Designing an antibody Fv against Cmr5

The target is the CRISPR type III-B protein Cmr5 from Methanocella: MYSTTKELSRYRDLIIRDAVNRFRGAAYFAGKGQPPEDIAHAVCEGLMDLLMEPSQARDVATVRRYMEWLYNLIRKEGKKTDTTIRFLDEFEEIITRRLDNKQDAEVDVFFEICREIVENKHKQLIGKP

The starting Fv, with its heavy (HC) and light (LC) chains each numbered sequentially: VH: QVQLQESGPGLVAPSQSLSITCTVSGFPVSKLFANWVRQPPGKGLEWLGMIGRFGGTEYNSALKSRLSISKDNSKSQVFLKMNSLHTDDTARYYCARLEHGALGYWGQGTTLTVSS VL: DIVLTQSPASLSASVGETVTITCRASGNINGLLAWYQQKQGKSPQLLVYYADKLEDGVPSRFSGSGSGTQYSLKINSLQPDDFGSYYCQHEYGGKLTFGGGTKLEIK

Co-folded model of the target and the binder:
Amino acid sequence: MYSTTKELSRYRDLIIRDAVNRFRGAAYFAGKGQPPEDIAHAVCEGLMDLLMEPSQARDVATVRRYMEWLYNLIRKEGKKTDTTIRFLDEFEEIITRRLDNKQDAEVDVFFEICREIVENKHKQLIGKP
Amino acid sequence: QVQLQESGPGLVAPSQSLSITCTVSGFPVSKLFANWVRQPPGKGLEWLGMIGRFGGTEYNSALKSRLSISKDNSKSQVFLKMNSLHTDDTARYYCARLEHGALGYWGQGTTLTVSS
Amino acid sequence: DIVLTQSPASLSASVGETVTITCRASGNINGLLAWYQQKQGKSPQLLVYYADKLEDGVPSRFSGSGSGTQYSLKINSLQPDDFGSYYCQHEYGGKLTFGGGTKLEIK
């Protein structure tokens, strides 16, 4: 059986290590009153846990709440959607280079959902009466 | 089927720049982890750099100041540029696709000779 | 950066023998190691990834093993087509490192 969840579980700690190493020097989590690498570790663990839940058991409302929280956490001045999307793209790269292409389709779907949530959150903020 | 094919100038003079193109078929460059590897005559493999699916790059630290990797998803092409060539850069240059931490698909390579 | 040291640098063996090539890492690489075969005048070909996973289409007489800093490629029942150079490779954070190579010559 070639479950994406099983492969991700096998490499979870290596993926998170790579992500923390990549993001500890990045601006995404700077100036939040905690070490950026601790924030990166917590964020990436949470995203991995959501991704690793079986798709039939995954609660879309939970994913949406997490992504809206993350959007607010790394939100910057008026280009915040681009910054959040770039973070998601970089993390998806770190995950998918561990997989073959038959396994990355489920990861792609999850991250597209995350990107849609971020885009919708941004539209809500700029479109409010 | 996935295929990668390198094309380059063959012969260049010292101090000039190298440009090599990797043309990819059978797999979208938008999902590709593309790598450049070189091999001097009679010597081992040396990794040069990688460009990821969303354009993030990594480079061999010893060569980083002279290297640039880019791509064009719509042309199915990946590009290597190396500046300030010297005779030690004479090698066969490969592009390769990374999957599960390893390079499973390789081009046939293109030879670069740096000579006056 | 991690340094990979292969041994032996060269090896001669007869058809039908079993040979083992080693790759030592300068630090723990957690099984993130691949093995390649390169025949004279050809591109490298992936044999093993993640230390012990055999790439599709590679004969089962090839096997990889190891953990931590010590890794091996074993070739059972050596065939004439197995001569060439063998390289180990590590990947960390999107950067790749190759070992120096082992040249296998068949007597």

Every structure and binding outcome here is a prediction, and nothing has been measured.

1. The first trial is HC G101->I/LC E91->D. HC G101 makes a backbone hydrogen bond with the target's R97, while LC E91 forms salt bridges with the target's R97 and R98. The variant is predicted to bind more weakly than the start. Isoleucine loses the backbone bond, and the shorter aspartate reaches only R98, so both substitutions may loosen the hold on R97.

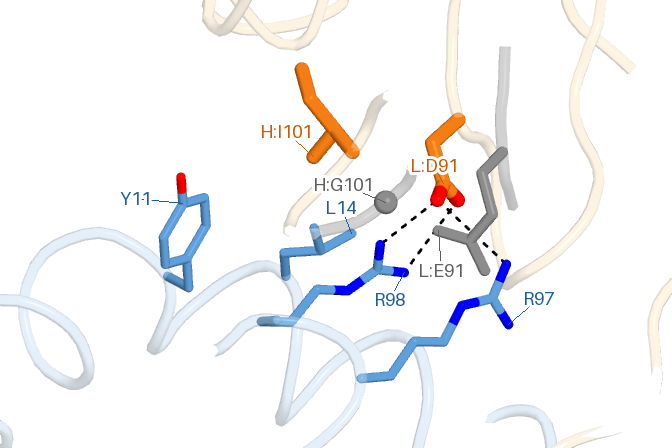
HC G101->I/LC E91->D near target Y11, L14, R97 and R98, with old side chains gray, new ones orange and target residues blue. The close-ups each come from a single predicted structure, whose polar contacts are dashed; only those that persist from model to model count as bonds in the text.

2. Next comes HC H100->N/G101->S. Both old residues bond backbone to backbone with target R97, and HC H100 also does so with target L99. This pair is predicted to bind more tightly and becomes the current lead. Those bonds survive, and asparagine adds packing and a hydrogen bond to the backbone of target D100. Compact polar side chains seem to suit this close approach.

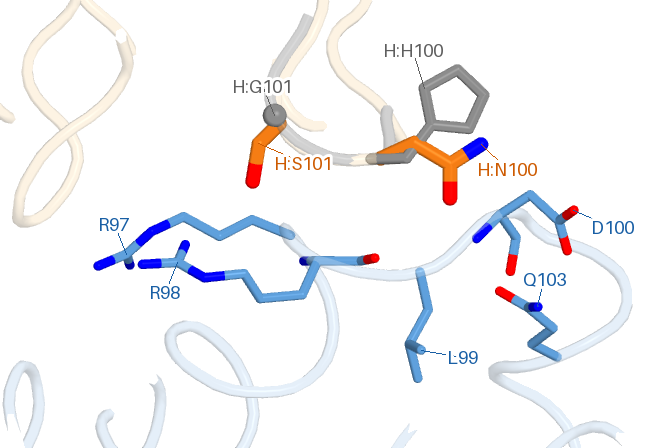
HC H100->N/G101->S beside target R97, L99 and D100.

3. In HC G52->S/R53->M/G56->N/LC Y92->I, both glycines sit at the edge of target E93. HC R53 forms salt bridges with target D104 and D108, and LC Y92 touches target R17 and N21. The variant is predicted to bind much more weakly. It has no reliable docked position, so its contacts cannot be read, though removing a positive charge beside two aspartates is a plausible cause.

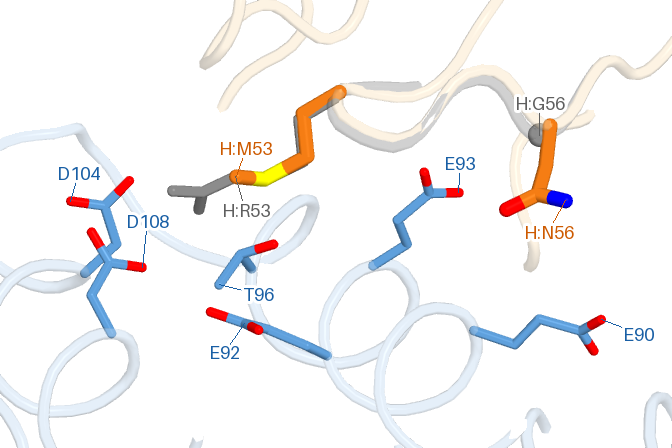
HC R53->M/G56->N laid onto the earlier design's pose, near target E93, D104 and D108.

4. HC L98->M/LC L32->S replaces two leucines, the first resting on target R97 and the second on target L14 and R98. Predicted binding is about the same, and the current lead stays. Methionine still packs on R97, but serine makes no lasting contact, and LC Y92 lets go of target R17 and N21. The contacts do not explain why these losses are tolerated.

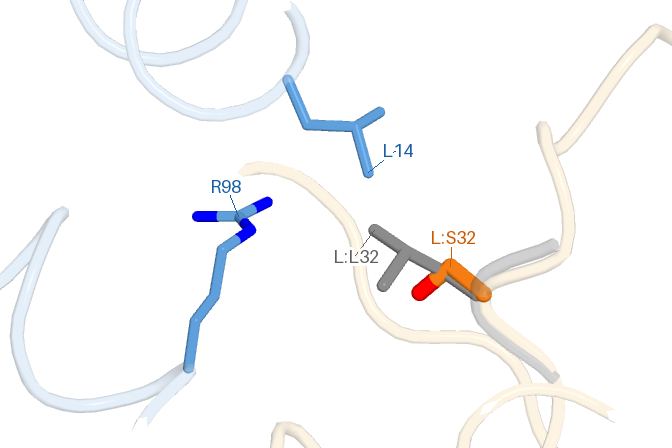
LC L32->S beside target L14 and R98.

5. HC S101->H/LC Y92->D changes a serine that bonds to the target R97 backbone and the tyrosine against target R17 and N21. The result is predicted to bind more weakly. Aspartate pairs with R17 but sits near the target's like-charged D18. Histidine loses steady contact, and HC N100 loses its backbone bonds to target R97 and L99, suggesting that the larger side chain displaces the loop.

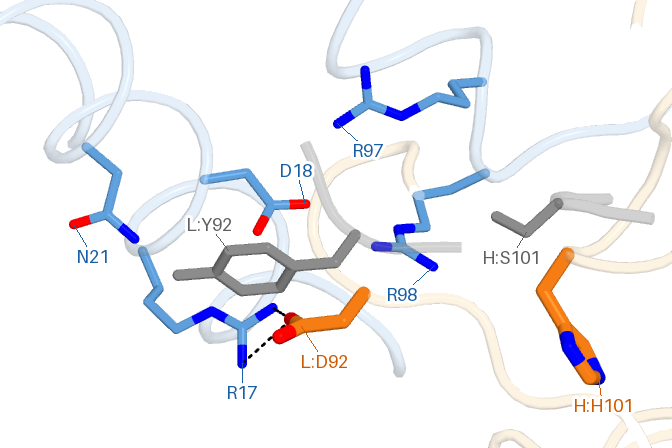
HC S101->H/LC Y92->D with target R17, D18, N21 and R97.

6. HC R53->A/F54->Y alters the arginine paired with target D104 and D108, and the phenylalanine lying across target D89, E92 and E93. This design is predicted to bind far more weakly. Again no convincing pose emerges. Both undocked variants lack the charge at HC 53, which points to its importance, although the added hydroxyl could contribute here.

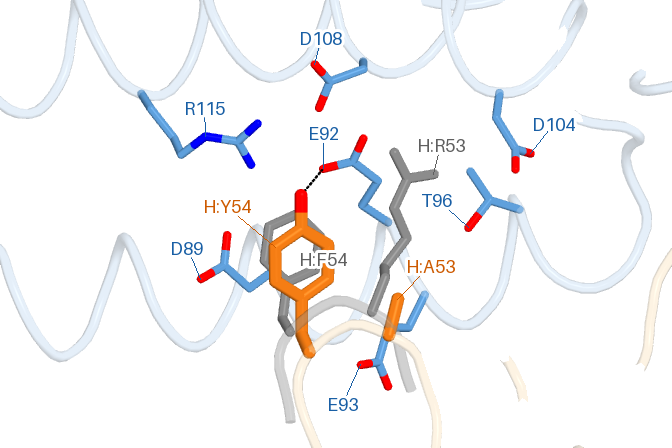
HC R53->A/F54->Y near target D89, E92, E93, D104 and D108.

7. Now take HC F33->H/G56->T/E99->Q/LC K53->R. HC F33 packs on target E93, T96 and R97, HC G56 grazes E93, HC E99 rests on target D100, and LC K53 lies near target R10. The combination is predicted to bind more tightly, making it the current lead. Histidine, threonine and glutamine hydrogen-bond to target T96, E93 and N101, respectively. Arginine remains near R10 but reaches target Y2, E7 and Y11. The gain probably reflects better polar pairing, with no single substitution isolated.

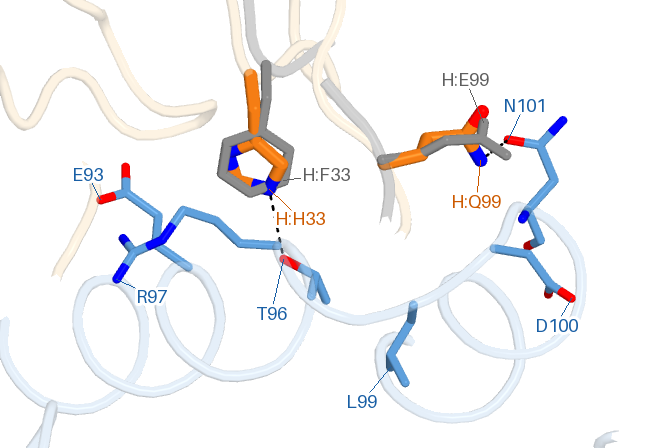
HC F33->H/E99->Q among target E93, T96, R97, D100 and N101.

8. This trial is HC F54->M/R97->L/L98->Q/LC L32->K. HC F54 covers target D89, E92 and E93, HC R97 bonds to target N101, and the HC and LC leucines touch target R97 and L14, respectively. The variant is predicted to bind much more weakly. Methionine misses E92, N101 loses its bonds from HC 97 and 99, and lysine pairs with target D18 but crowds the positive target R98. Any of these could contribute.

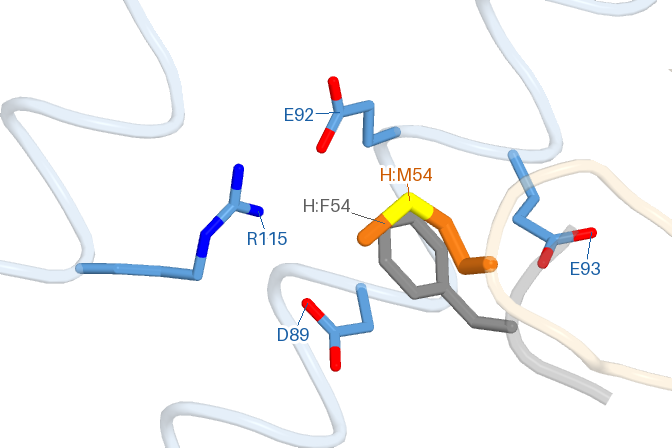
HC F54->M against target D89, E92 and E93.

9. HC G52->R/LC Y92->R puts arginines in place of the glycine skimming target E93 and the tyrosine on target R17 and N21. It is predicted to bind far more weakly. HC R52 lands near target R22 and R97, LC R92 faces R17, and two backbone bonds to E93 disappear. Charge repulsion and crowding are the likely reasons.

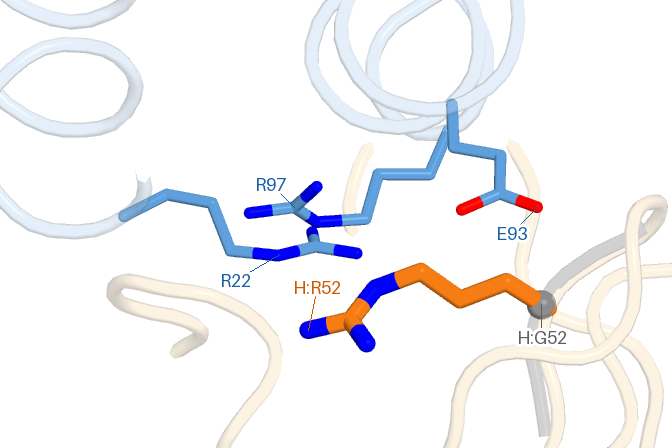
HC G52->R near target R22, E93 and R97.

10. With HC S101->F/LC G94->R, both changes fall beside target R97, which the serine holds through its backbone and the glycine only brushes. This pair is predicted to bind much more weakly. Phenylalanine packs on target D18 and R98 but loses the backbone bond, as isoleucine and histidine did. Arginine approaches target R22 and R97, probably adding repulsion.

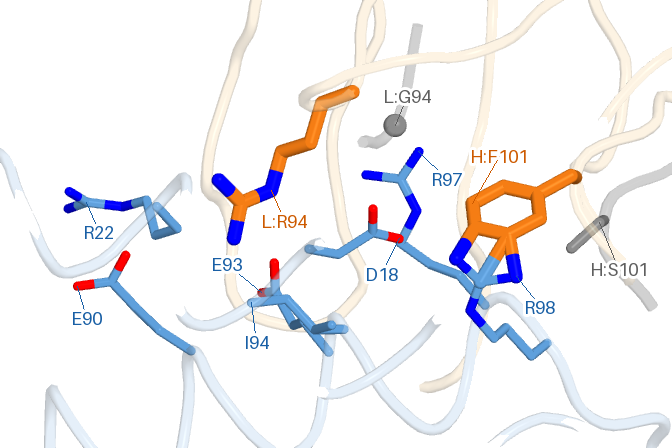
HC S101->F/LC G94->R with target D18, R22, R97 and R98.

11. HC G52->A/R53->K changes the glycine beside target E93 and the arginine now contacting target E93, T96 and D104. The variant is predicted to bind more tightly and takes over as the current lead. Alanine packs on E93, while lysine gives up E93 and T96 to bridge target E92 and D104. A small filler and a charge shared between two acids plausibly fit this patch better.

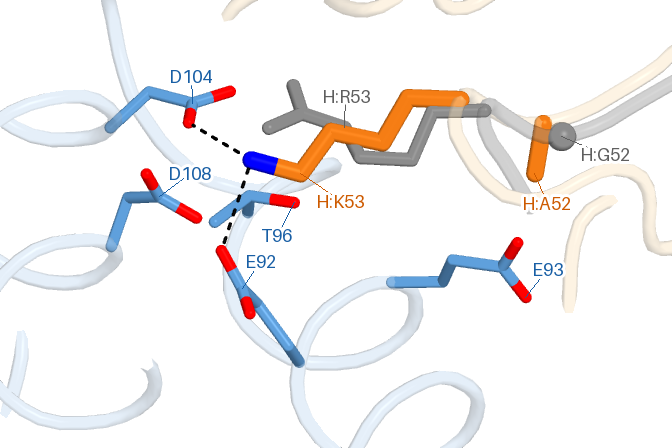
HC G52->A/R53->K beside target E92, E93, T96 and D104.

12. Next is HC K53->R/F54->L/LC N30->G/Y50->F. HC K53 and F54 both touch target E92, LC N30 packs on target L14, and LC Y50 rests on target Y11 while bonding to the target R98 backbone. The design is predicted to bind far more weakly. Both E92 contacts vanish, glycine hardly reaches L14, and phenylalanine lacks the hydroxyl that held R98. Arginine served in earlier leads, so it is unlikely to explain the whole drop.

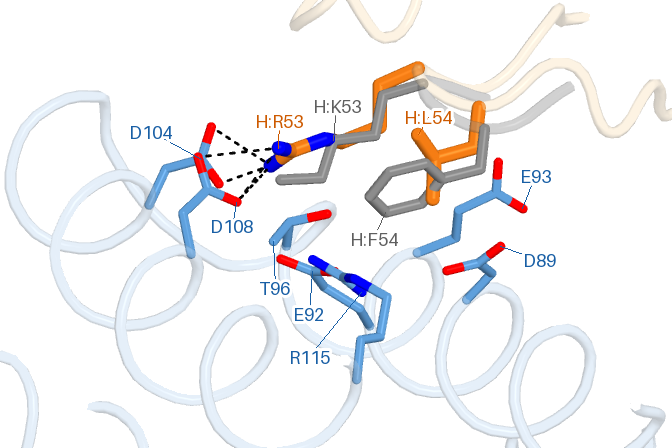
HC K53->R/F54->L near target D89, E92, E93 and D104.

13. In HC K31->H/T56->I/LC R53->L/Y92->D, HC K31 only skirts target D104, and HC T56 hydrogen-bonds to target E93. LC R53 engages target Y2, E7 and Y11, and LC Y92 meets target R17 and N21. This set is predicted to bind much more weakly. Histidine stays peripheral, isoleucine trades hydrogen bonds for packing, leucine loses the arginine's partners, and aspartate again pairs with R17 beside target D18. The lost polar contacts probably add up.

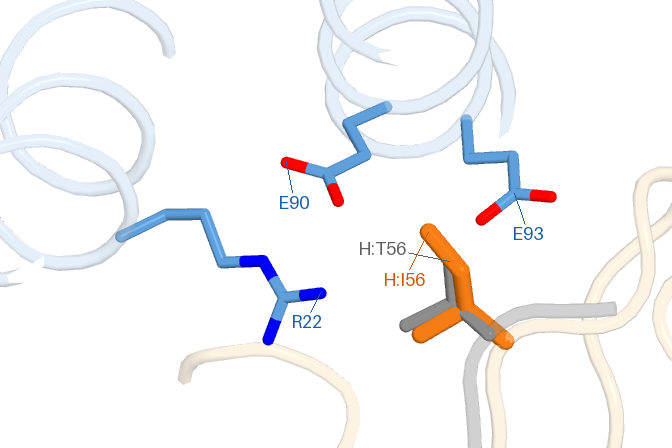
HC T56->I beside target E90 and E93.

14. HC N100->Q/LC G94->E lengthens the asparagine that holds target R97, L99 and D100, and replaces the glycine near R97. The variant is predicted to bind about as tightly, so the current lead is kept. Glutamine preserves the R97 and L99 backbone bonds but drops the one to D100. Glutamate gains a salt bridge with target R22, so gains and losses may cancel.

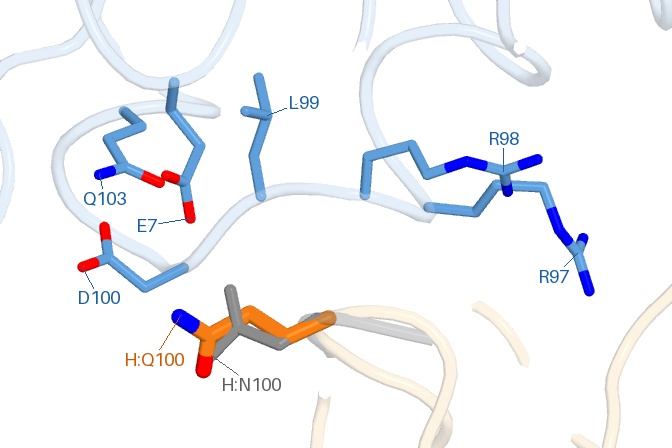
HC N100->Q alongside target R97, R98, L99 and D100.

15. HC F54->H/N100->R swaps the ring over target D89, E92 and E93 and that same asparagine. Predicted binding is essentially unchanged, and neither substitution is carried forward. Histidine still packs on D89 and E93 and hydrogen-bonds to E92, while arginine keeps the backbone bonds to target R97 and L99. HC 100 appears to work mainly through its backbone.

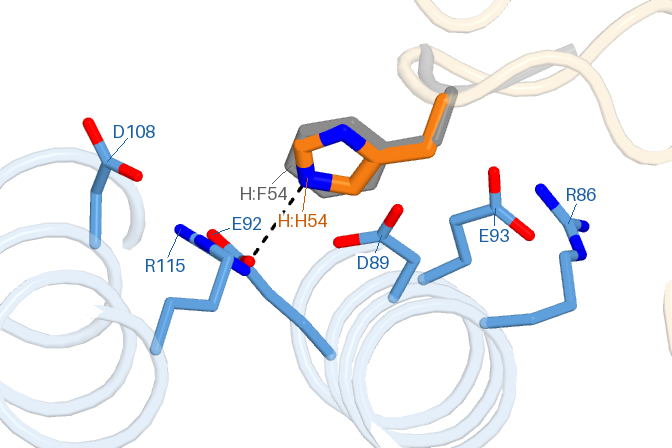
HC F54->H near target R86, D89, E92 and E93.

The best design overall comes from trial 11 and is predicted to bind far more tightly than the start. It carries HC F33->H/G52->A/R53->K/G56->T/E99->Q/H100->N/G101->S/LC K53->R.

Its sequence is: VH: QVQLQESGPGLVAPSQSLSITCTVSGFPVSKLHANWVRQPPGKGLEWLGMIAKFGTTEYNSALKSRLSISKDNSKSQVFLKMNSLHTDDTARYYCARLQNSALGYWGQGTTLTVSS VL: DIVLTQSPASLSASVGETVTITCRASGNINGLLAWYQQKQGKSPQLLVYYADRLEDGVPSRFSGSGSGTQYSLKINSLQPDDFGSYYCQHEYGGKLTFGGGTKLEIK

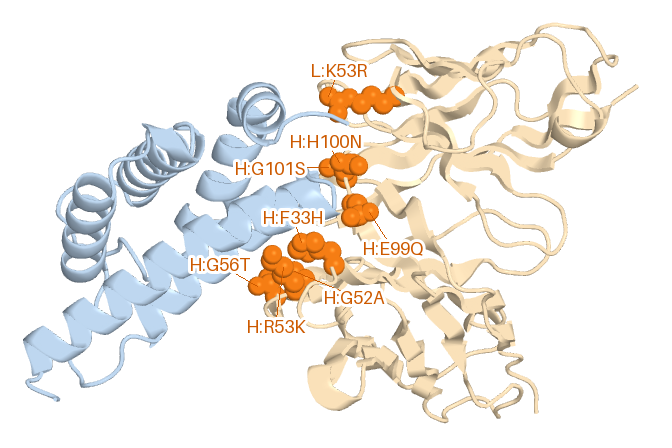
The final complex, with the target pale blue, the binder pale orange and side chains that differ from the start as orange spheres.

So what does Cmr5 want from a binder? The predictions favor a hold on two neighboring features, though the evidence comes from grouped substitutions. At the target's acidic patch of D89, E92, E93 and D104, they favor a positive side chain at HC 53, lysine in the best design. Around it go a small alanine at HC 52, phenylalanine or histidine at HC 54, and hydrogen-bonding histidine and threonine at HC 33 and 56.

Along target R97 to N101, they favor backbone pairing through HC 100 and 101. The first accepts several polar side chains, while the second does best small, and neutral glutamine suits HC 99. The light chain completes the interface, with LC E91 bridging target R97 and R98, LC Y50 bonding to the R98 backbone, LC R53 reaching target E7, and LC Y92 lying on target R17.

The changes to avoid, by these predictions, are removing the charge at HC 53, adding bulk at HC 101, using flexible nonpolar side chains at HC 54, and placing new arginines opposite the target's R17, R22 or R97.